A nanobody against a Microbacteriaceae 6-phosphogluconolactonase

The surface this nanobody covers is one face of an alanine-rich helix, together with neighboring loops, a piece of a second helix and a short strand. It belongs to a 6-phosphogluconolactonase from Microbacteriaceae, and the sequence shown may be one domain of that enzyme. Every structure here, and every statement about binding, comes from computation and not from experiment.

The target sequence is MHFWFGDERWLPQGDPERNDTTVRAALLDHIELPAENVHAMGASDAGLSLDEAVAAYTAELAAHANGETGLPRFDITFLGVGPDGHVASLFPDSEGIRTMDAAVIPVRNSPKPPAERISLTLPVLNSSLRIWMVLAGPDKAFALGLALAGADRTEVPVAGIKGRKRTVFFIDREAAADVPENLRLSSY

The starting nanobody is EVQLVESGGGLVQPGGSLRLSCAASGRTSGIVLLGWFRQAPGKGRELVASIFARSGKIYYPDSVEGRFTISRDNAKRMVYLQMNSLRAEDTAVYYCAAILRNSRGIQYIYWGQGTQVTVSS

Positions run sequentially along each chain, without antibody numbering. Mutations are always in the binder, and each variant is built from and compared with the reference, the best design so far.

What happens with V to W at position 32 and L to V at position 33, both in CDR1? The variant ranks far lower, and the model cannot place it reliably. Binder V32 rests against target E52 and A55, and binder L33 against A55. Tryptophan may crowd the helix, or valine may fall short of it; the pair cannot tell us which.

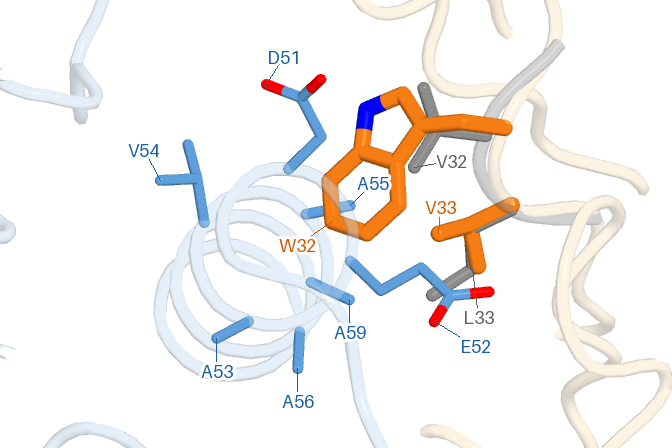
V to W at position 32 and L to V at position 33 are overlaid near target E52 and A55, with old side chains gray, new ones orange and the target blue. These views use one predicted model apiece and draw its polar contacts as dashes; the discussion ignores those that don't recur across predictions.

How about L to I at position 33, with R to Y at position 104 in CDR3? Predicted binding weakens sharply, leaving no dependable pose. Isoleucine changes the shape of the side chain facing target A55, while tyrosine lacks the charge behind binder R104's salt bridge to target E95. Either could matter.

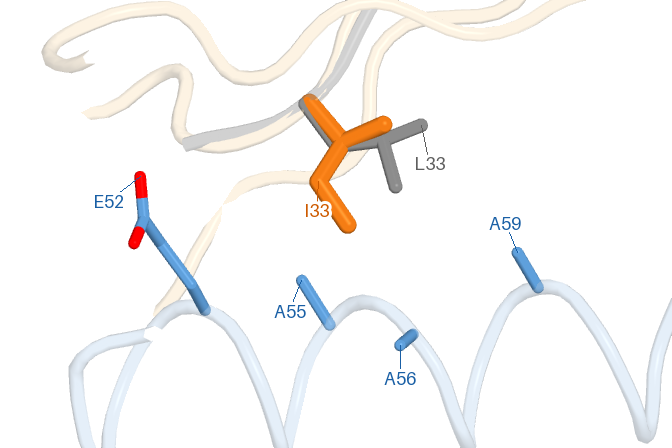
L to I at position 33 is overlaid near target E52, A55 and A56.

Does the binder gain from S to D at position 29 in CDR1 and F to L at position 52 in CDR2? By the model, it is much less likely to bind, and its placement becomes uncertain. Binder S29 has no steady contact, whereas the F52 ring lies against target L48, E52 and A56. Losing that broad surface is a plausible cause, though the added negative charge may contribute.

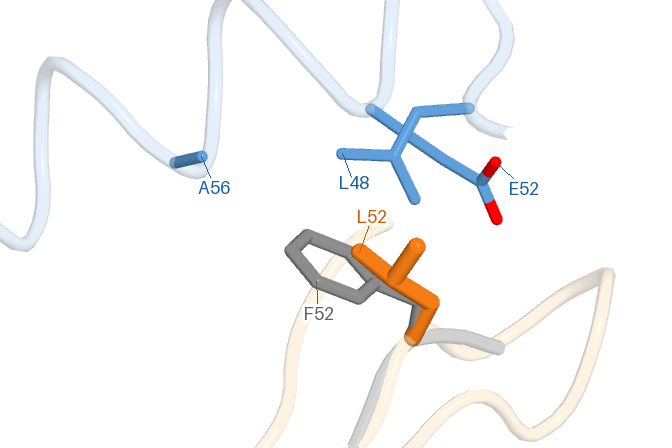
F to L at position 52 is overlaid near target L48, E52 and A56.

What follows from R to T at position 54 in CDR2 and G to F at position 105 in CDR3? This variant ranks higher and becomes the reference. Threonine keeps the backbone hydrogen bond to target E52 and also nestles against that residue. Glycine only grazed target P106, and phenylalanine grazes P106 and R108. A snugger threonine or the extra nonpolar surface could explain the gain.

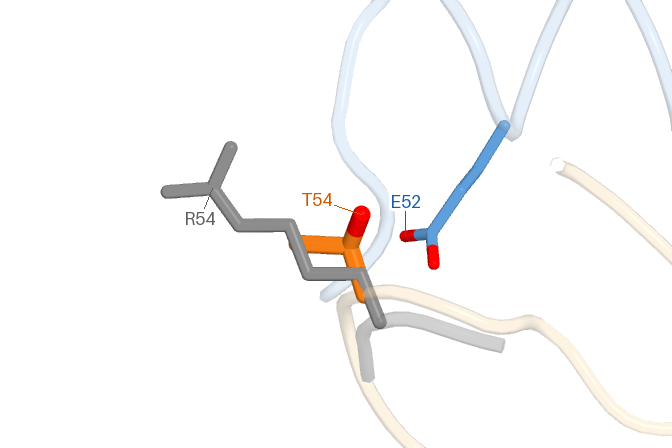
R to T at position 54 is shown beside target E52.

Now consider F to Y at position 52 and K to R at position 57, both in CDR2: how do they fare? The pair is computed to be strongly unfavorable, with no trustworthy pose. The original ring covers target L48, E52 and A56, and the lysine lies along target G47 and L48. Both substitutions look conservative, but each adds polar bulk around L48.

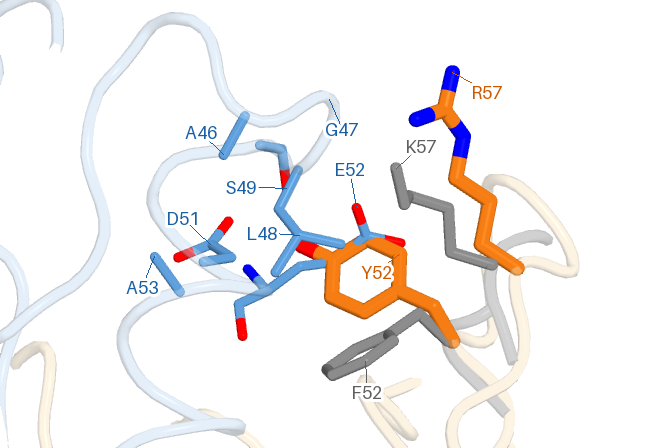
F to Y at position 52 and K to R at position 57 are overlaid near target G47, L48 and E52.

What about T to Y at position 54 together with S to Y at position 55? The variant ranks far lower and finds no settled place on the target. Both original CDR2 residues hydrogen-bond to target E52 through the backbone, and the serine adds a further hydrogen bond. Two large rings probably disturb this close approach.

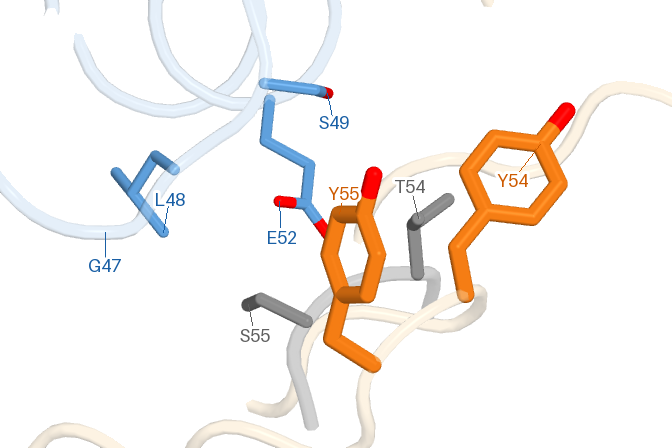
T to Y at position 54 and S to Y at position 55 are overlaid near target L48 and E52.

How does K to H at position 57 do on its own? It is predicted to weaken binding greatly, and the pose is again unreliable. Lysine's slender, flexible chain can lie along target G47 and L48, which a shorter, mostly neutral ring may not manage. This result also casts suspicion on the earlier arginine here.

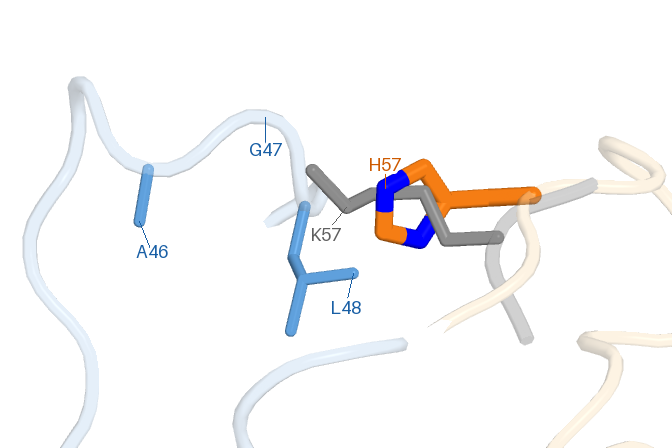
K to H at position 57 is shown near target A46, G47 and L48.

What is the effect of Y to K at position 108 in CDR3? The change is computed to be favorable and joins the reference. Tyrosine leaned on target D101, whereas lysine only brushes it in this model, though it brings a complementary charge. Meanwhile binder F105 settles against target E95 and P106, binder I106 meets target D101, and binder R101 loses its close fit against target D51. The benefit may come from the charge and a reseated CDR3.

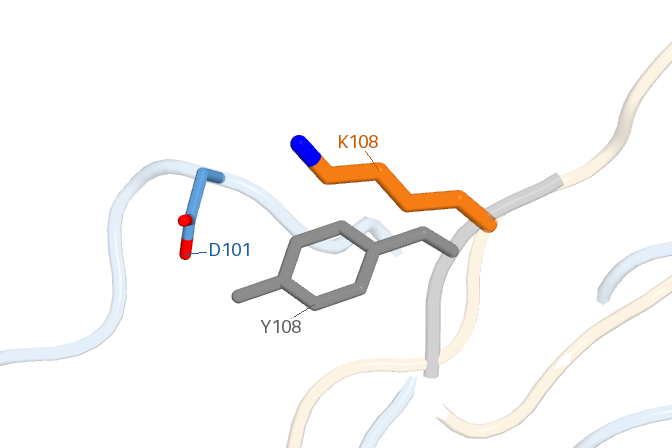
Y to K at position 108 is shown beside target D101.

Where do S to D at position 55 and R to Y at position 104 leave the binder? It is far less likely to bind, by the model, which offers no firm pose. Aspartate puts a negative charge where serine hydrogen-bonded to target E52, and tyrosine gives up the salt bridge to target E95. Both seem poorly matched to acidic partners.

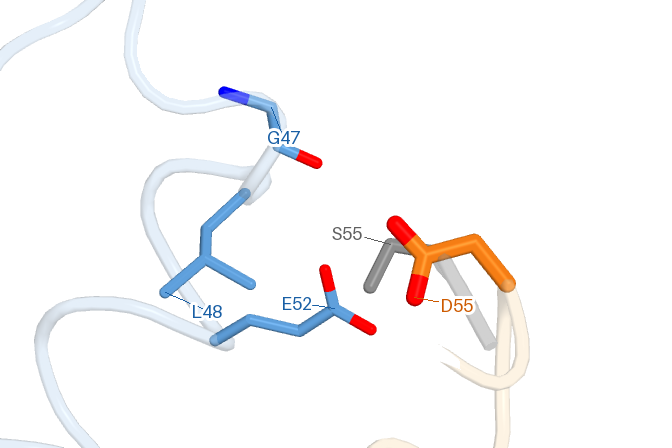
S to D at position 55 is overlaid near target L48 and E52.

And F to Y at position 52, this time with S to D at position 103 in CDR3? Predicted binding strengthens, and both mutations are carried forward. Tyrosine meets the same target residues, L48, E52 and A56, while position 103 has no steady contact before or after, and binder I106 leaves target D101. These contacts do not explain the gain. Tyrosine is evidently tolerated in this background, which points further to arginine at position 57 in the earlier pairing.

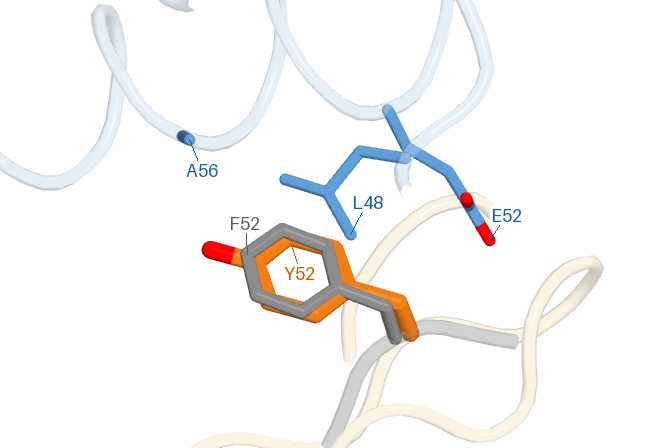
F to Y at position 52 is shown against target L48, E52 and A56.

What comes of R to D at position 104 and I to S at position 106, both in CDR3? The variant ranks much lower. The salt bridge to target E95 disappears, and the new aspartate sits near the like-charged target D101. Isoleucine rested on target T99, but serine only skims T99, D101 and A102. Binder F105 also loses its hold on target E95, I105 and P106, suggesting that repulsion and lost nonpolar contact loosen the loop.

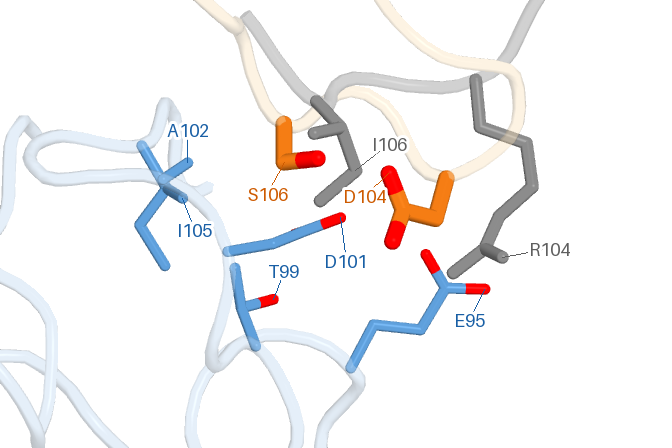
R to D at position 104 and I to S at position 106 are shown near target E95, T99 and D101.

How does CDR3 respond to I to F at position 99 and F to Q at position 105? The combination is computed to be highly unfavorable, and no pose is convincing. Binder I99 fits against target A55, T58 and A59, where a ring may be too bulky. Polar glutamine may also be a poor substitute for the ring covering target E95, I105 and P106.

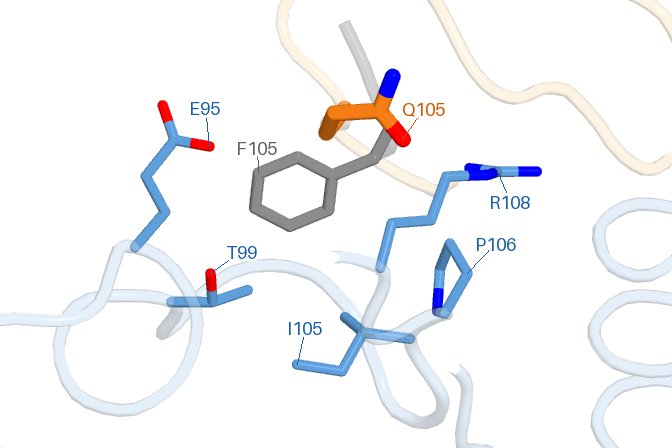
F to Q at position 105 is overlaid near target E95, I105 and P106.

What if the mutations are Y to S at position 52 and F to L at position 105? Binding is predicted to be far weaker, with the binder's position left in doubt. One aromatic ring is removed from target L48, E52 and A56, and another from target E95, I105 and P106. The smaller replacements probably cover too little, though their effects cannot be separated.

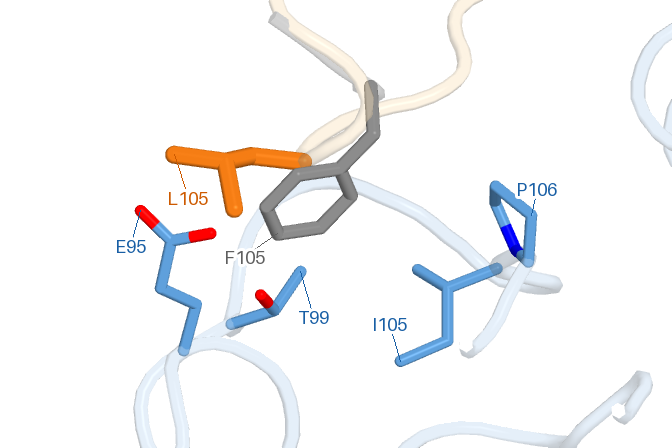
F to L at position 105 is overlaid near target E95, I105 and P106.

What does Q to F at position 107 in CDR3 do alone? It ranks far lower and yields no credible pose. Glutamine hydrogen-bonds to the backbone of target D51 and A55 while lying against V54 and A55. Phenylalanine's side chain cannot form such bonds, so the amide probably helps anchor the loop to the helix.

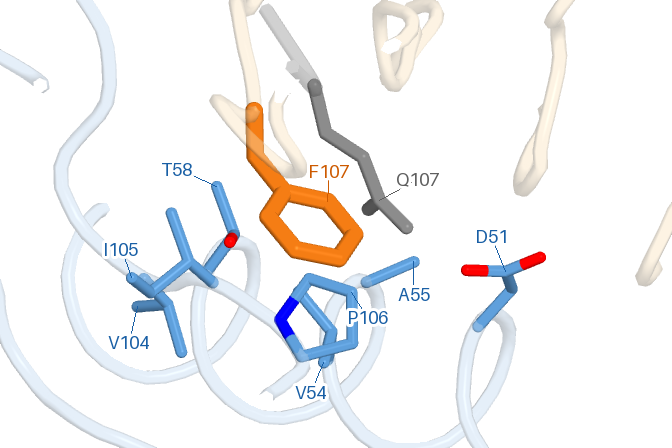
Q to F at position 107 is overlaid near target D51, V54 and A55.

How do L to E at position 33 and F to I at position 105 play out? The model makes binding much less likely, and the pose shifts. Position 33 leaves target A55 for target F142, isoleucine finds no steady partner, and binder K108 comes away from target D101. A charge facing the nonpolar helix surface, the missing ring, or both may displace the binder.

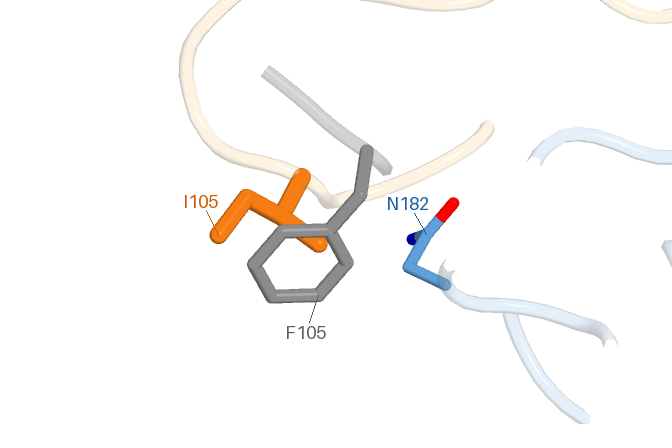
F to I at position 105 is shown near target N182, with the old binder laid onto the new pose.

What changes with T to N at position 54 in CDR2? This single mutation is computed to be strongly unfavorable. Asparagine keeps both the backbone hydrogen bond and the close contact with target E52, so local contacts do not explain the drop. Farther off, binder R101 closes in on target D51 while binder F105 lifts from target E95, I105 and P106, hinting that a small CDR2 change can unsettle CDR3.

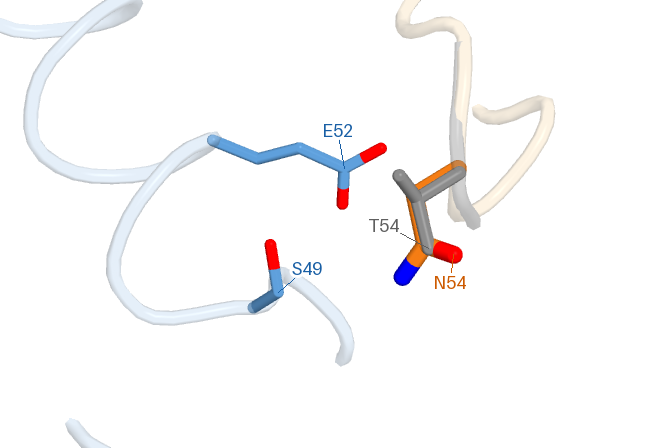
T to N at position 54 is shown near target S49 and E52.

What is the result of R to W at position 104 and K to H at position 108? The variant ranks far lower. Tryptophan has no steady contact in place of the salt bridge to target E95. Lysine, which in the current reference forms a salt bridge with target D101, gives way to a histidine that hydrogen-bonds to that residue's side chain and backbone. Binder I99 loses target A59, and binder F105 loses target E95 and I105. The new hydrogen bonds apparently cannot offset these losses.

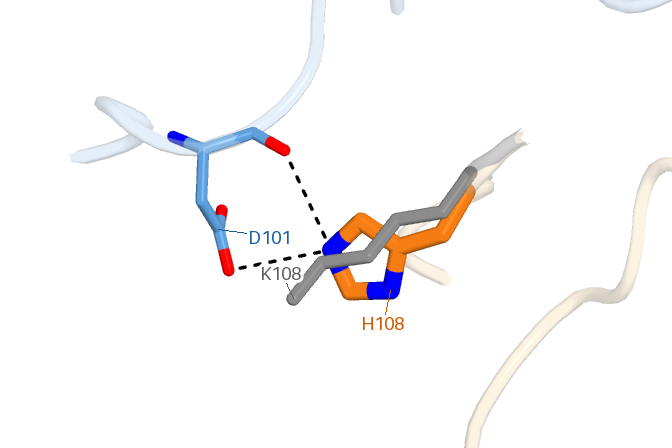
K to H at position 108 is shown beside target D101.

How do R to H at position 104 and I to N at position 106 compare? They are predicted to weaken binding, though less drastically. Histidine makes no steady contact, forfeiting the salt bridge to target E95. Asparagine trades isoleucine's contact with target T99 for a hydrogen bond to target D101, which may partly compensate.

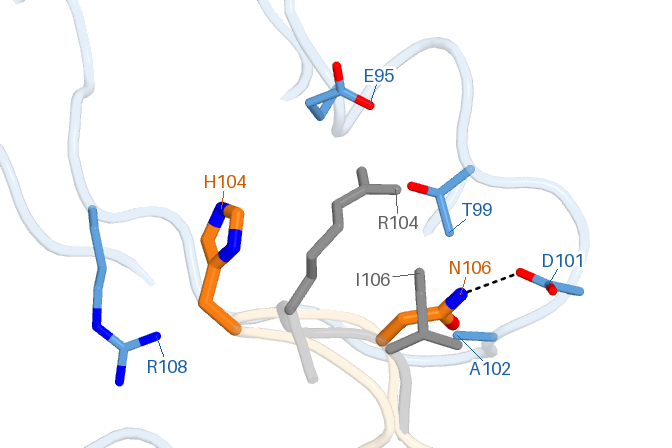
R to H at position 104 and I to N at position 106 are shown near target E95, T99 and D101.

The best design carries F to Y at position 52, R to T at position 54, S to D at position 103, G to F at position 105 and Y to K at position 108. It ranks far higher than the start, and the model is confident in its interface.

Its sequence is EVQLVESGGGLVQPGGSLRLSCAASGRTSGIVLLGWFRQAPGKGRELVASIYATSGKIYYPDSVEGRFTISRDNAKRMVYLQMNSLRAEDTAVYYCAAILRNDRFIQKIYWGQGTQVTVSS

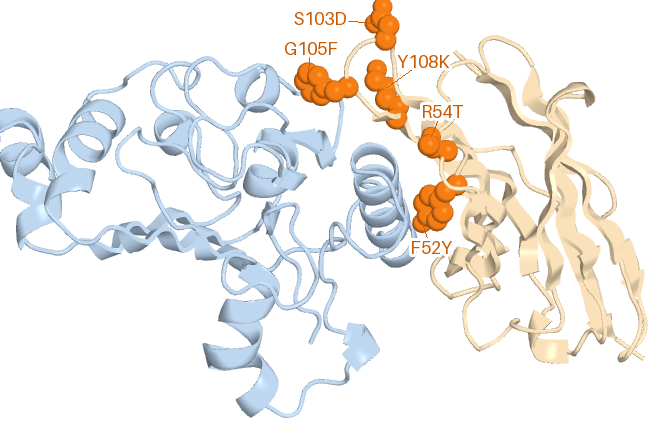
The whole final complex shows the target in pale blue, the binder in pale orange and the side chains that differ from the start as orange spheres.

The predictions favor nonpolar side chains along the target's helix: binder V32, L33 and I99 around target A55, with framework F37 and W111, never varied here, near target A62. They favor aromatic rings at binder position 52, over target L48 and A56, and at 105, over target I105 and P106. Binder T54 and S55 supply compact hydrogen-bonding partners for target E52, and binder Q107 reaches the helix backbone. Binder K57 lies along target G47 and L48, and binder I106 rests on target T99. Positive charges at binder positions 101, 104 and 108 pair with target D51, E95 and D101, respectively.

The predictions argue against extra bulk facing the helix, acidic side chains near the target's carboxylates, loss of either aromatic ring, and replacing binder R104. Most of that evidence comes from paired mutations, so it is less certain for any one position. The clearest warnings are the single changes to asparagine at 54, histidine at 57 and phenylalanine at 107, each computed to be strongly unfavorable.